# Swaps in an antibody Fv against a Chloroflexota transposase

A loop glutamate, just ahead of a helix, marks the site where this antibody Fv meets its target, an IS200/IS605 family transposase from Chloroflexota.

Target: MPYSRLFYHFVWSTHNRLPLITEANRDPLYAAMRAKVTELGGLTHALNGMPDHAHLLVTVPPKIALATFIGQVKGVSSHLASRLSTEAFAWQREYGVLSLSESHLPTVVRYVVEQQKHHAENSVDERLERWGGDNAPPQPDDSSLG

Starting Fv: VH: QVQLQESGPGLVKPSETLSLTCTVSGFSDPLASWHWVRQAPGKGLEWLGVILYNGRTNYNTPFTSRLTISVDTSKNQFSLKLSSVTAADTAVYYCARREFDGRSHWGQGTLVTVSS VL: EIVLTQSPDFQSVTPKEKVTITCRASQSVFESLHWYQQKPDQSPKLLIKHATTLESGIPSRFSGSGSGTDFTLTINSLEAEDAATYYCQQKLSFPRTFGQGTKLEIK

Predicted starting complex, target first:
Amino acid sequence: MPYSRLFYHFVWSTHNRLPLITEANRDPLYAAMRAKVTELGGLTHALNGMPDHAHLLVTVPPKIALATFIGQVKGVSSHLASRLSTEAFAWQREYGVLSLSESHLPTVVRYVVEQQKHHAENSVDERLERWGGDNAPPQPDDSSLG
Amino acid sequence: QVQLQESGPGLVKPSETLSLTCTVSGFSDPLASWHWVRQAPGKGLEWLGVILYNGRTNYNTPFTSRLTISVDTSKNQFSLKLSSVTAADTAVYYCARREFDGRSHWGQGTLVTVSS
Amino acid sequence: EIVLTQSPDFQSVTPKEKVTITCRASQSVFESLHWYQQKPDQSPKLLIKHATTLESGIPSRFSGSGSGTDFTLTINSLEAEDAATYYCQQKLSFPRTFGQGTKLEIK
């Protein structure tokens, strides 16, 4: 068995950043994500987010490709959300991933746990809020002035 | 500090509509959901329904034909209407706010008696 | 609909004793099980969220455990002010449901 201390922060959004994660579906969505992480041999250190995106801080086994890992987590959660809701639920395809040292883990745990606070106070860390694809707000006539 | 306060008539006649308002004050998370819960005298808690921050509602099964929950964002208020009441609807009615992160805040409750 | 069954319905207890209250769900709710305390003529107060997480300001003598279908609320070294009715609630699916309640009285 290799000595492996591999820590990753994943971030990803709903389709078109629509506010599809609600108080009504958050608990079952997050529960399905945690269950899949455990099934894949990972360990969840923090899971939180906003209505339009999620942050997952995990240990991932070295034998699993990161794209496969997050793809399965997103897949099980979107499948569950579609069964629980009359609204269409979909994730955006892209995701962001950053590796971090073990010594940095407590700081990132705190950032993930305090998501609502950071977004309310405009104290977000841009490096942890980038998932590729359509990161920009959906404001085609206003956002171009930037 | 979020505070919730129920208001409305304490006495409602049978067959009429029970109407309550919950007023919210203090800092408010715009992503929170708004619940109504009731408790008949000497009985347990009964969840009635919710209005989510996006305006969608979900009602407990026995109430789907009689219950309406709505919000007036300009007044920081949300409301409950329960039609065709009977003595079985006599209860203390609570409004509650659940934050997106799972915290809950409750009003102090208001007794509504259904009687002739 | 997910039915929550608490046990016991009622318990008369002596101060300083350890008290356990159980809640059983009719199907898995994962960790989406929350505990409330209600004192007479007061609104419910959240004690524990997500099965095990103590709410801010709640004394450390309260703890929660369990996942899936079987959950326990524990009060280590009961205090007189803990006389109340305790409810579990699941927030996994709609409709939200409460257990029937467990009333604790002080001998």

Structures and binding changes alike are computed from a model of each variant's interface, not measured. Binder residues carry HC (heavy chain) or LC (light chain) and are numbered sequentially along each chain; unprefixed residues are the target's. The baseline is the best design so far.

## Step 1: LC L92S

LC L92, in CDR-L3, grazes P28 on the target helix. With serine, the predicted effect is negative. The variant cannot be placed reliably, but a short polar side chain probably offers the proline ring too little nonpolar surface.

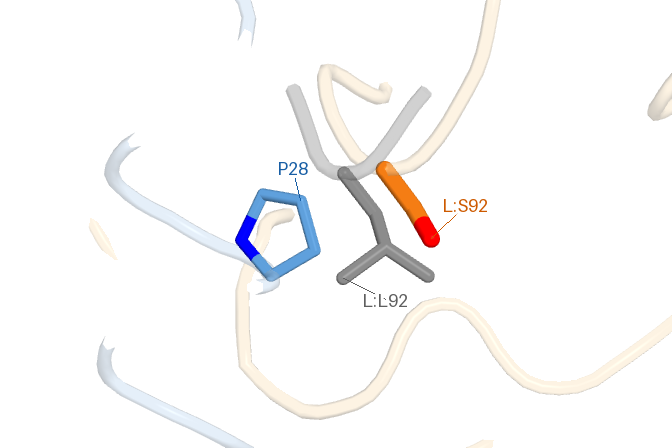
LC L92S beside P28, with the old side chain gray, the new one orange and target residues blue. Dashes in these pictures mark polar contacts in a single prediction; the text follows the consensus of the predictions, so the two can differ.

## Step 2: HC L52Y and LC L92M

HC L52, in CDR-H2, rests against A24, while LC L92 skims P28. The double swap is predicted to bind more weakly. No dependable structure emerges, and this step alone cannot separate the two swaps.

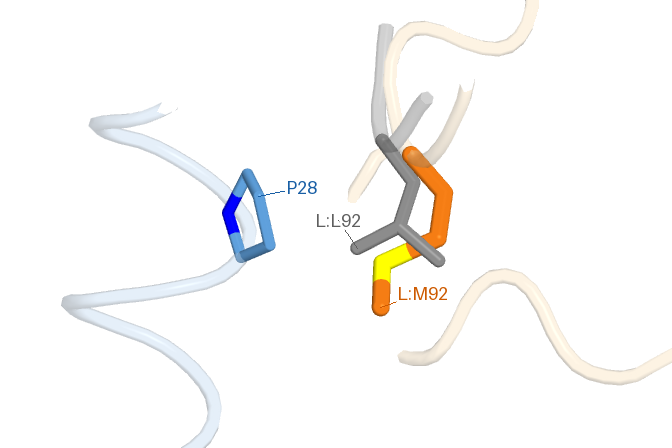
LC L92M near P28, with the variant overlaid on the baseline pose.

## Step 3: LC L92M

Methionine alone now replaces the leucine that skims P28. The predicted effect is strongly positive, and this variant becomes the baseline. LC M92 lies against P28 and A31, and LC H50 gains a hydrogen bond to D27. The longer, flexible side chain apparently reaches helix surface that leucine and serine cannot. This points to HC L52Y as the liability in step 2.

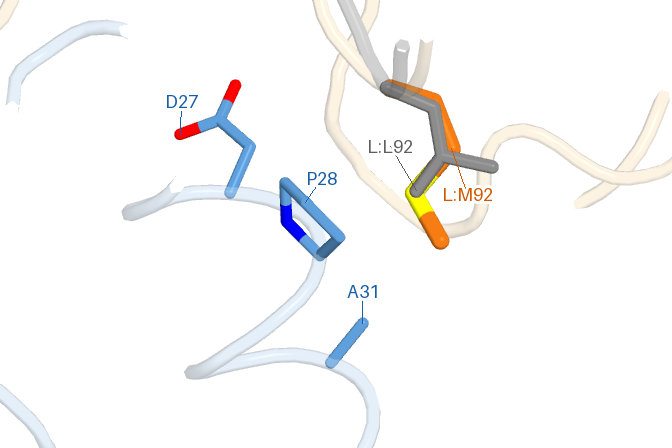
LC L92M with D27, P28 and A31.

## Step 4: HC L31S and LC E31D

HC L31, in CDR-H1, contacts P19 and P51; LC E31, in CDR-L1, only brushes R34. The variant is predicted to bind more tightly, and both swaps carry forward.

HC S31 keeps the P51 contact and forms a backbone-to-backbone hydrogen bond with E23, the loop glutamate, while LC D31 makes a salt bridge with R34. Elsewhere, HC P30 meets P19, LC R96 gains a salt bridge to E23, and HC Y53 leaves T22. Serine may let the loops approach more closely, and aspartate may position its charge better, but neither contribution is isolated.

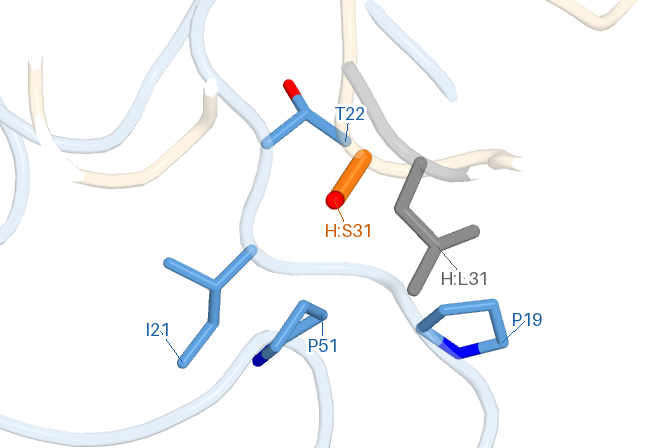
HC L31S with P19, I21, T22 and P51.

## Step 5: HC S33I

HC S33, in CDR-H1, hydrogen-bonds to E23. With isoleucine, the Fv is predicted to bind much more weakly. Its placement is uncertain, but the branched hydrocarbon has no hydroxyl to offer and plausibly crowds the glutamate.

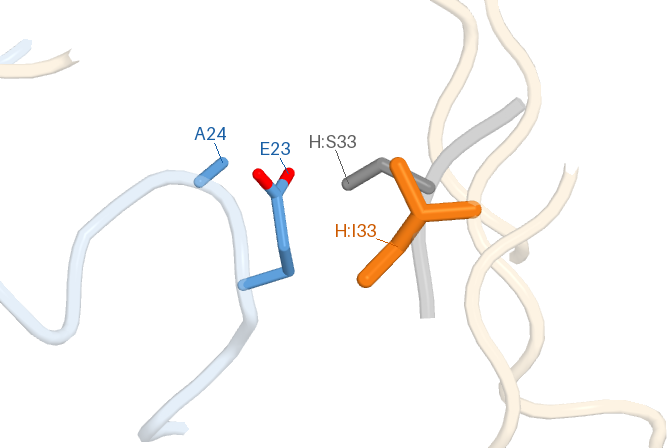
HC S33I near E23 and A24, with the variant overlaid on the baseline pose.

## Step 6: HC S33Y

Tyrosine replaces the same serine partner of E23. The predicted effect is strongly negative, with no trustworthy pose. Tyrosine carries its hydroxyl beyond a large ring, so both swaps suggest that this position needs a small side chain, probably one that donates a hydrogen bond at close range.

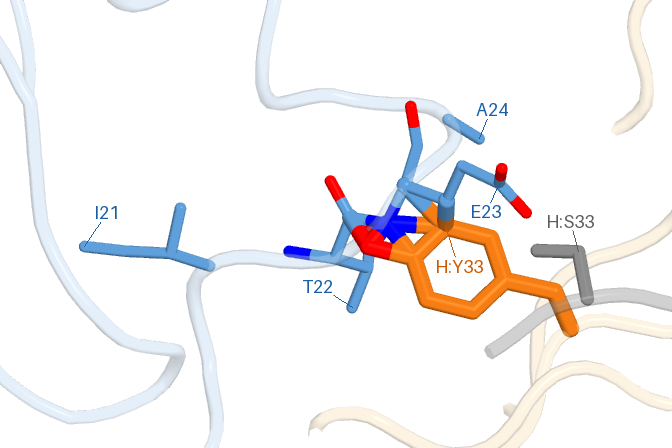
HC S33Y with I21, T22, E23 and A24.

## Step 7: HC R56K

HC R56, in CDR-H2, leans on T86 and hydrogen-bonds to its backbone. The lysine variant is predicted to bind more weakly.

HC K56 forms a salt bridge with E87, and the pose shifts. HC Y53 bonds to the I21 backbone, and HC R98 pairs with D27 but nears the like-charged R26. HC P30 loses P19, and the hydrogen bonds from HC S31 to E23 and HC N54 to E87 disappear. Arginine's broad guanidinium group may hold an alignment that charge alone cannot.

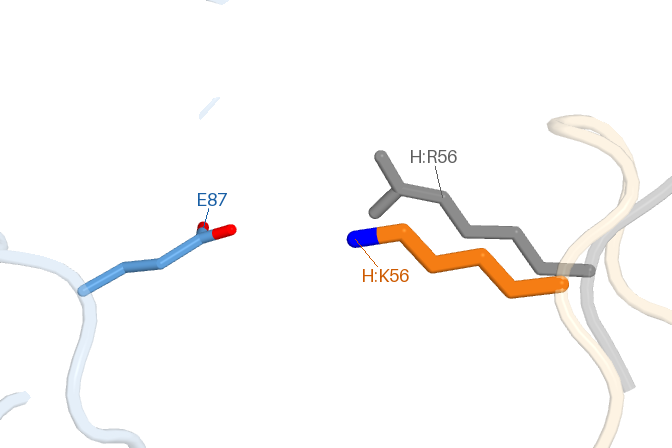
HC R56K near E87, with the baseline binder overlaid on the new pose.

## Step 8: HC L52Y

The leucine against A24 becomes tyrosine, this time on its own. A large negative effect is predicted, consistent with step 2. The model settles on no clear arrangement; the ring is probably too bulky for the space beside A24.

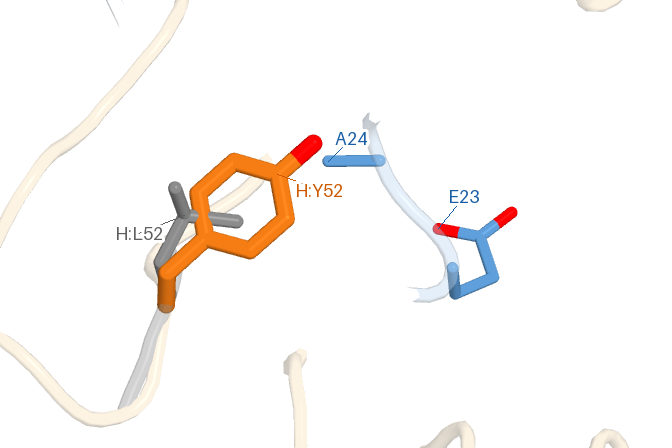
HC L52Y near E23 and A24, with the variant overlaid on the baseline pose.

## Step 9: HC F100D

HC F100, in CDR-H3, nestles among I21, T22, R26, G49, M50 and P51. The aspartate variant is predicted to bind far more weakly. Its contacts are unresolved, but a small charged group likely leaves this pocket unfilled and is costly to bury, even near R26.

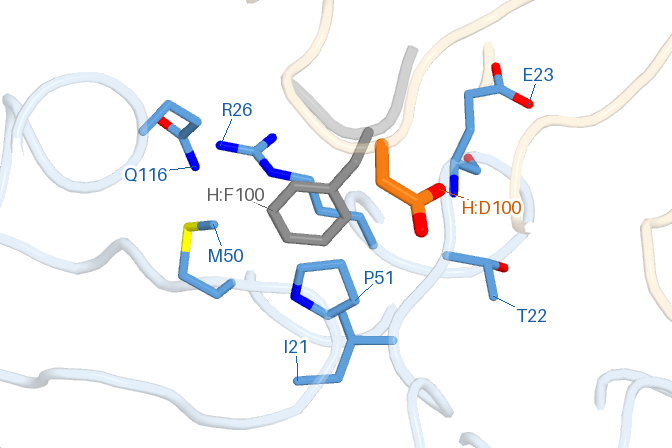
HC F100D, overlaid on the baseline pose, with I21, T22, E23, R26, M50, P51 and Q116.

## Step 10: HC Y53W

HC Y53, in CDR-H2, has no consistent target partner in the baseline. The predicted effect of tryptophan is neutral, so tyrosine stays. HC W53 merely brushes E87, suggesting that the larger ring adds little buried surface.

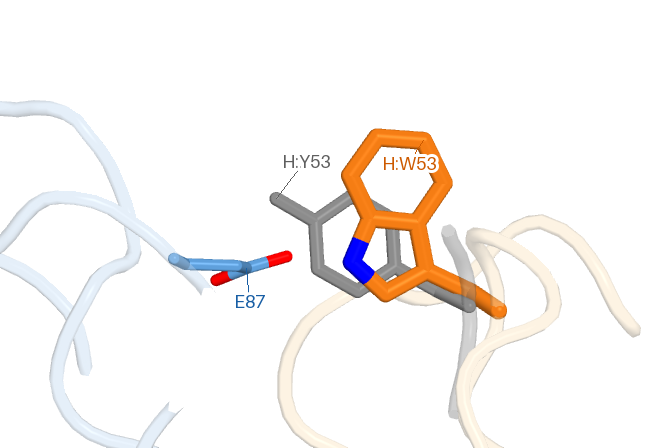
HC Y53W beside E87.

## Step 11: HC R98H

HC R98, in CDR-H3, sits against E23. Here the predicted effect is positive, and histidine joins the baseline. HC H98 keeps that contact, while LC R96 gains a hydrogen bond to the E23 backbone. The arginine makes no salt bridge with E23, so a compact ring may sacrifice little and let neighbouring residues settle around the glutamate.

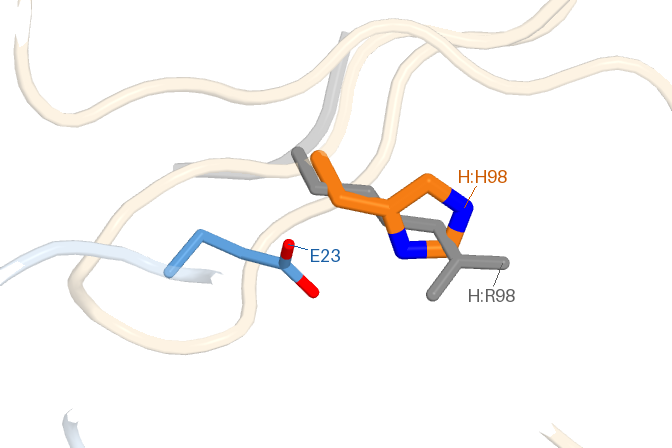
HC R98H beside E23.

## Step 12: LC K91T

LC K91, in CDR-L3, forms a salt bridge with E23. Predicted binding is essentially unchanged with threonine, and the baseline keeps lysine. LC T91 hydrogen-bonds to D27 instead, which may offset the lost charge pair.

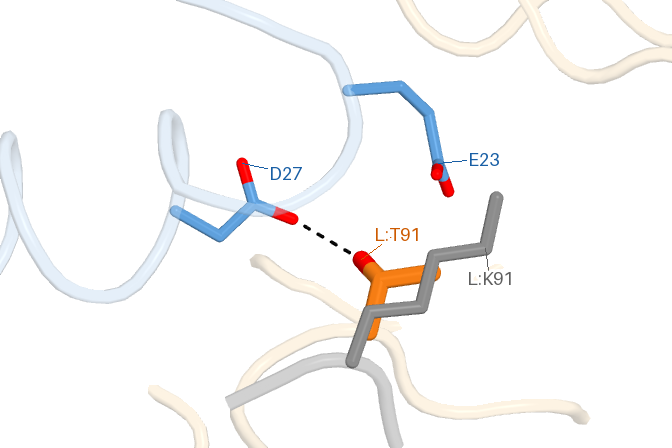
LC K91T with E23 and D27.

## Step 13: LC S32N

LC S32, in CDR-L1, fits against D27 and hydrogen-bonds to it. With asparagine, the design is predicted to bind much more weakly. The Fv adopts a different pose, in which LC N32 touches A24 and bonds to its backbone. The larger amide presumably cannot reproduce serine's close fit to D27.

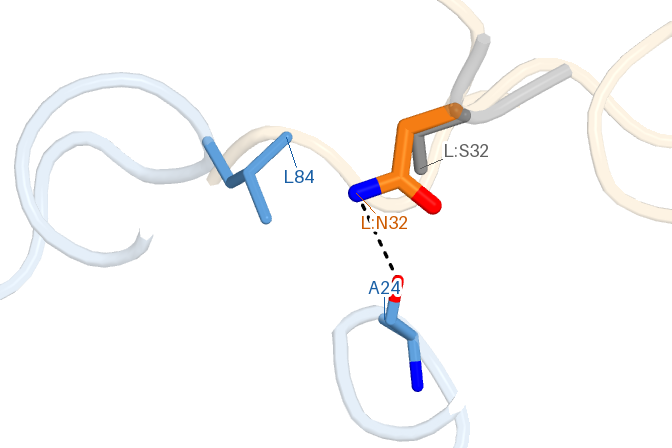
LC S32N near A24 and L84, with the baseline binder overlaid on the new pose.

## Step 14: HC L52I

HC L52, still against A24, becomes its isomer. The variant is predicted to bind about as tightly, and leucine remains. HC I52 makes no lasting target contact, and HC N54 no longer rests against E87. The A24 contact thus seems dispensable here, supporting bulk as the problem with tyrosine.

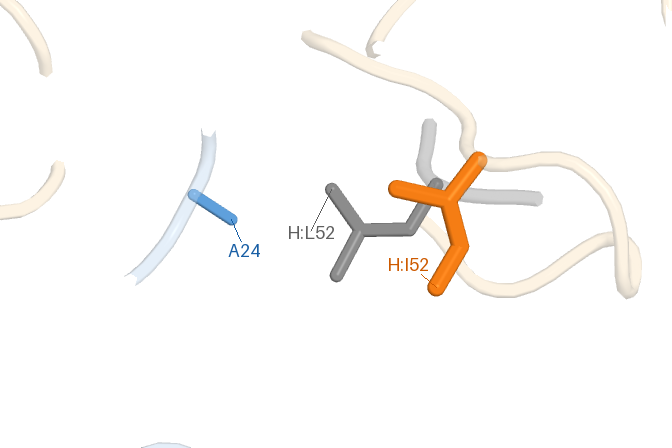
HC L52I beside A24.

## Step 15: HC S31R and HC E99K

HC S31 touches T22 and P51 and shares a backbone hydrogen bond with E23; HC E99, in CDR-H3, grazes E23. Together the swaps have a negative predicted effect, and neither is kept.

HC R31 retains only P51, while HC K99 still just grazes E23 despite its complementary charge. HC Y53 gains a hydrogen bond to E87 as HC N54 loses its hold there. The missing backbone bond may matter, though the swaps are not tested separately.

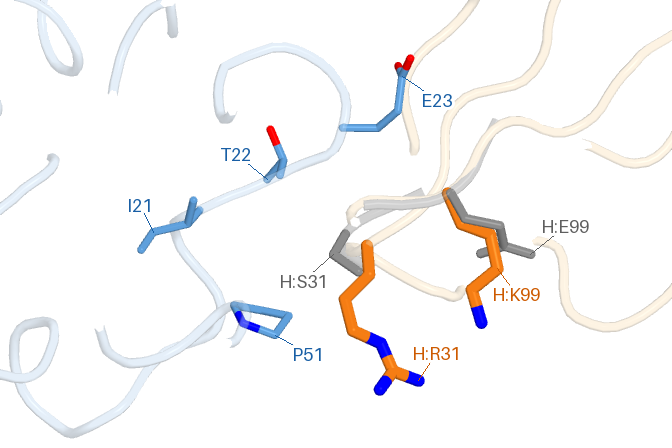
HC S31R and HC E99K with I21, T22, E23 and P51.

## The resulting design

The best design carries HC L31S, HC R98H, LC E31D and LC L92M. Its interface is modelled with confidence, and it is predicted to bind much more tightly than the start.

Final Fv: VH: QVQLQESGPGLVKPSETLSLTCTVSGFSDPSASWHWVRQAPGKGLEWLGVILYNGRTNYNTPFTSRLTISVDTSKNQFSLKLSSVTAADTAVYYCARHEFDGRSHWGQGTLVTVSS VL: EIVLTQSPDFQSVTPKEKVTITCRASQSVFDSLHWYQQKPDQSPKLLIKHATTLESGIPSRFSGSGSGTDFTLTINSLEAEDAATYYCQQKMSFPRTFGQGTKLEIK

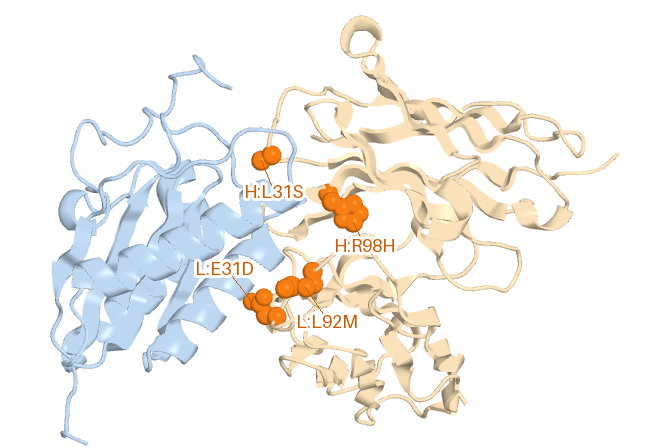
The final complex, with the target pale blue, the binder pale orange and side chains that differ from the start as orange spheres.

## What this target wants

The predictions favor surrounding E23 with polar partners: hydrogen bonds from HC S33, HC H35 and the HC S31 backbone, a salt bridge from LC R96, and compact HC H98 alongside. They also favor aromatic HC F100 in the neighbouring pocket and arginine over lysine at HC 56, against T86. Along the helix, they prefer small LC S32 at D27 and flexible, nonpolar LC M92 across P28 and A31. LC D31 pairs with R34, though its predicted benefit is seen only together with HC S31.

HC Y53W, HC L52I and LC K91T appear tolerated without gain. The predictions argue against larger side chains at HC 33 and LC 32, tyrosine at HC 52, aspartate at HC 100, serine at LC 92, and basic residues placed together at HC 31 and HC 99.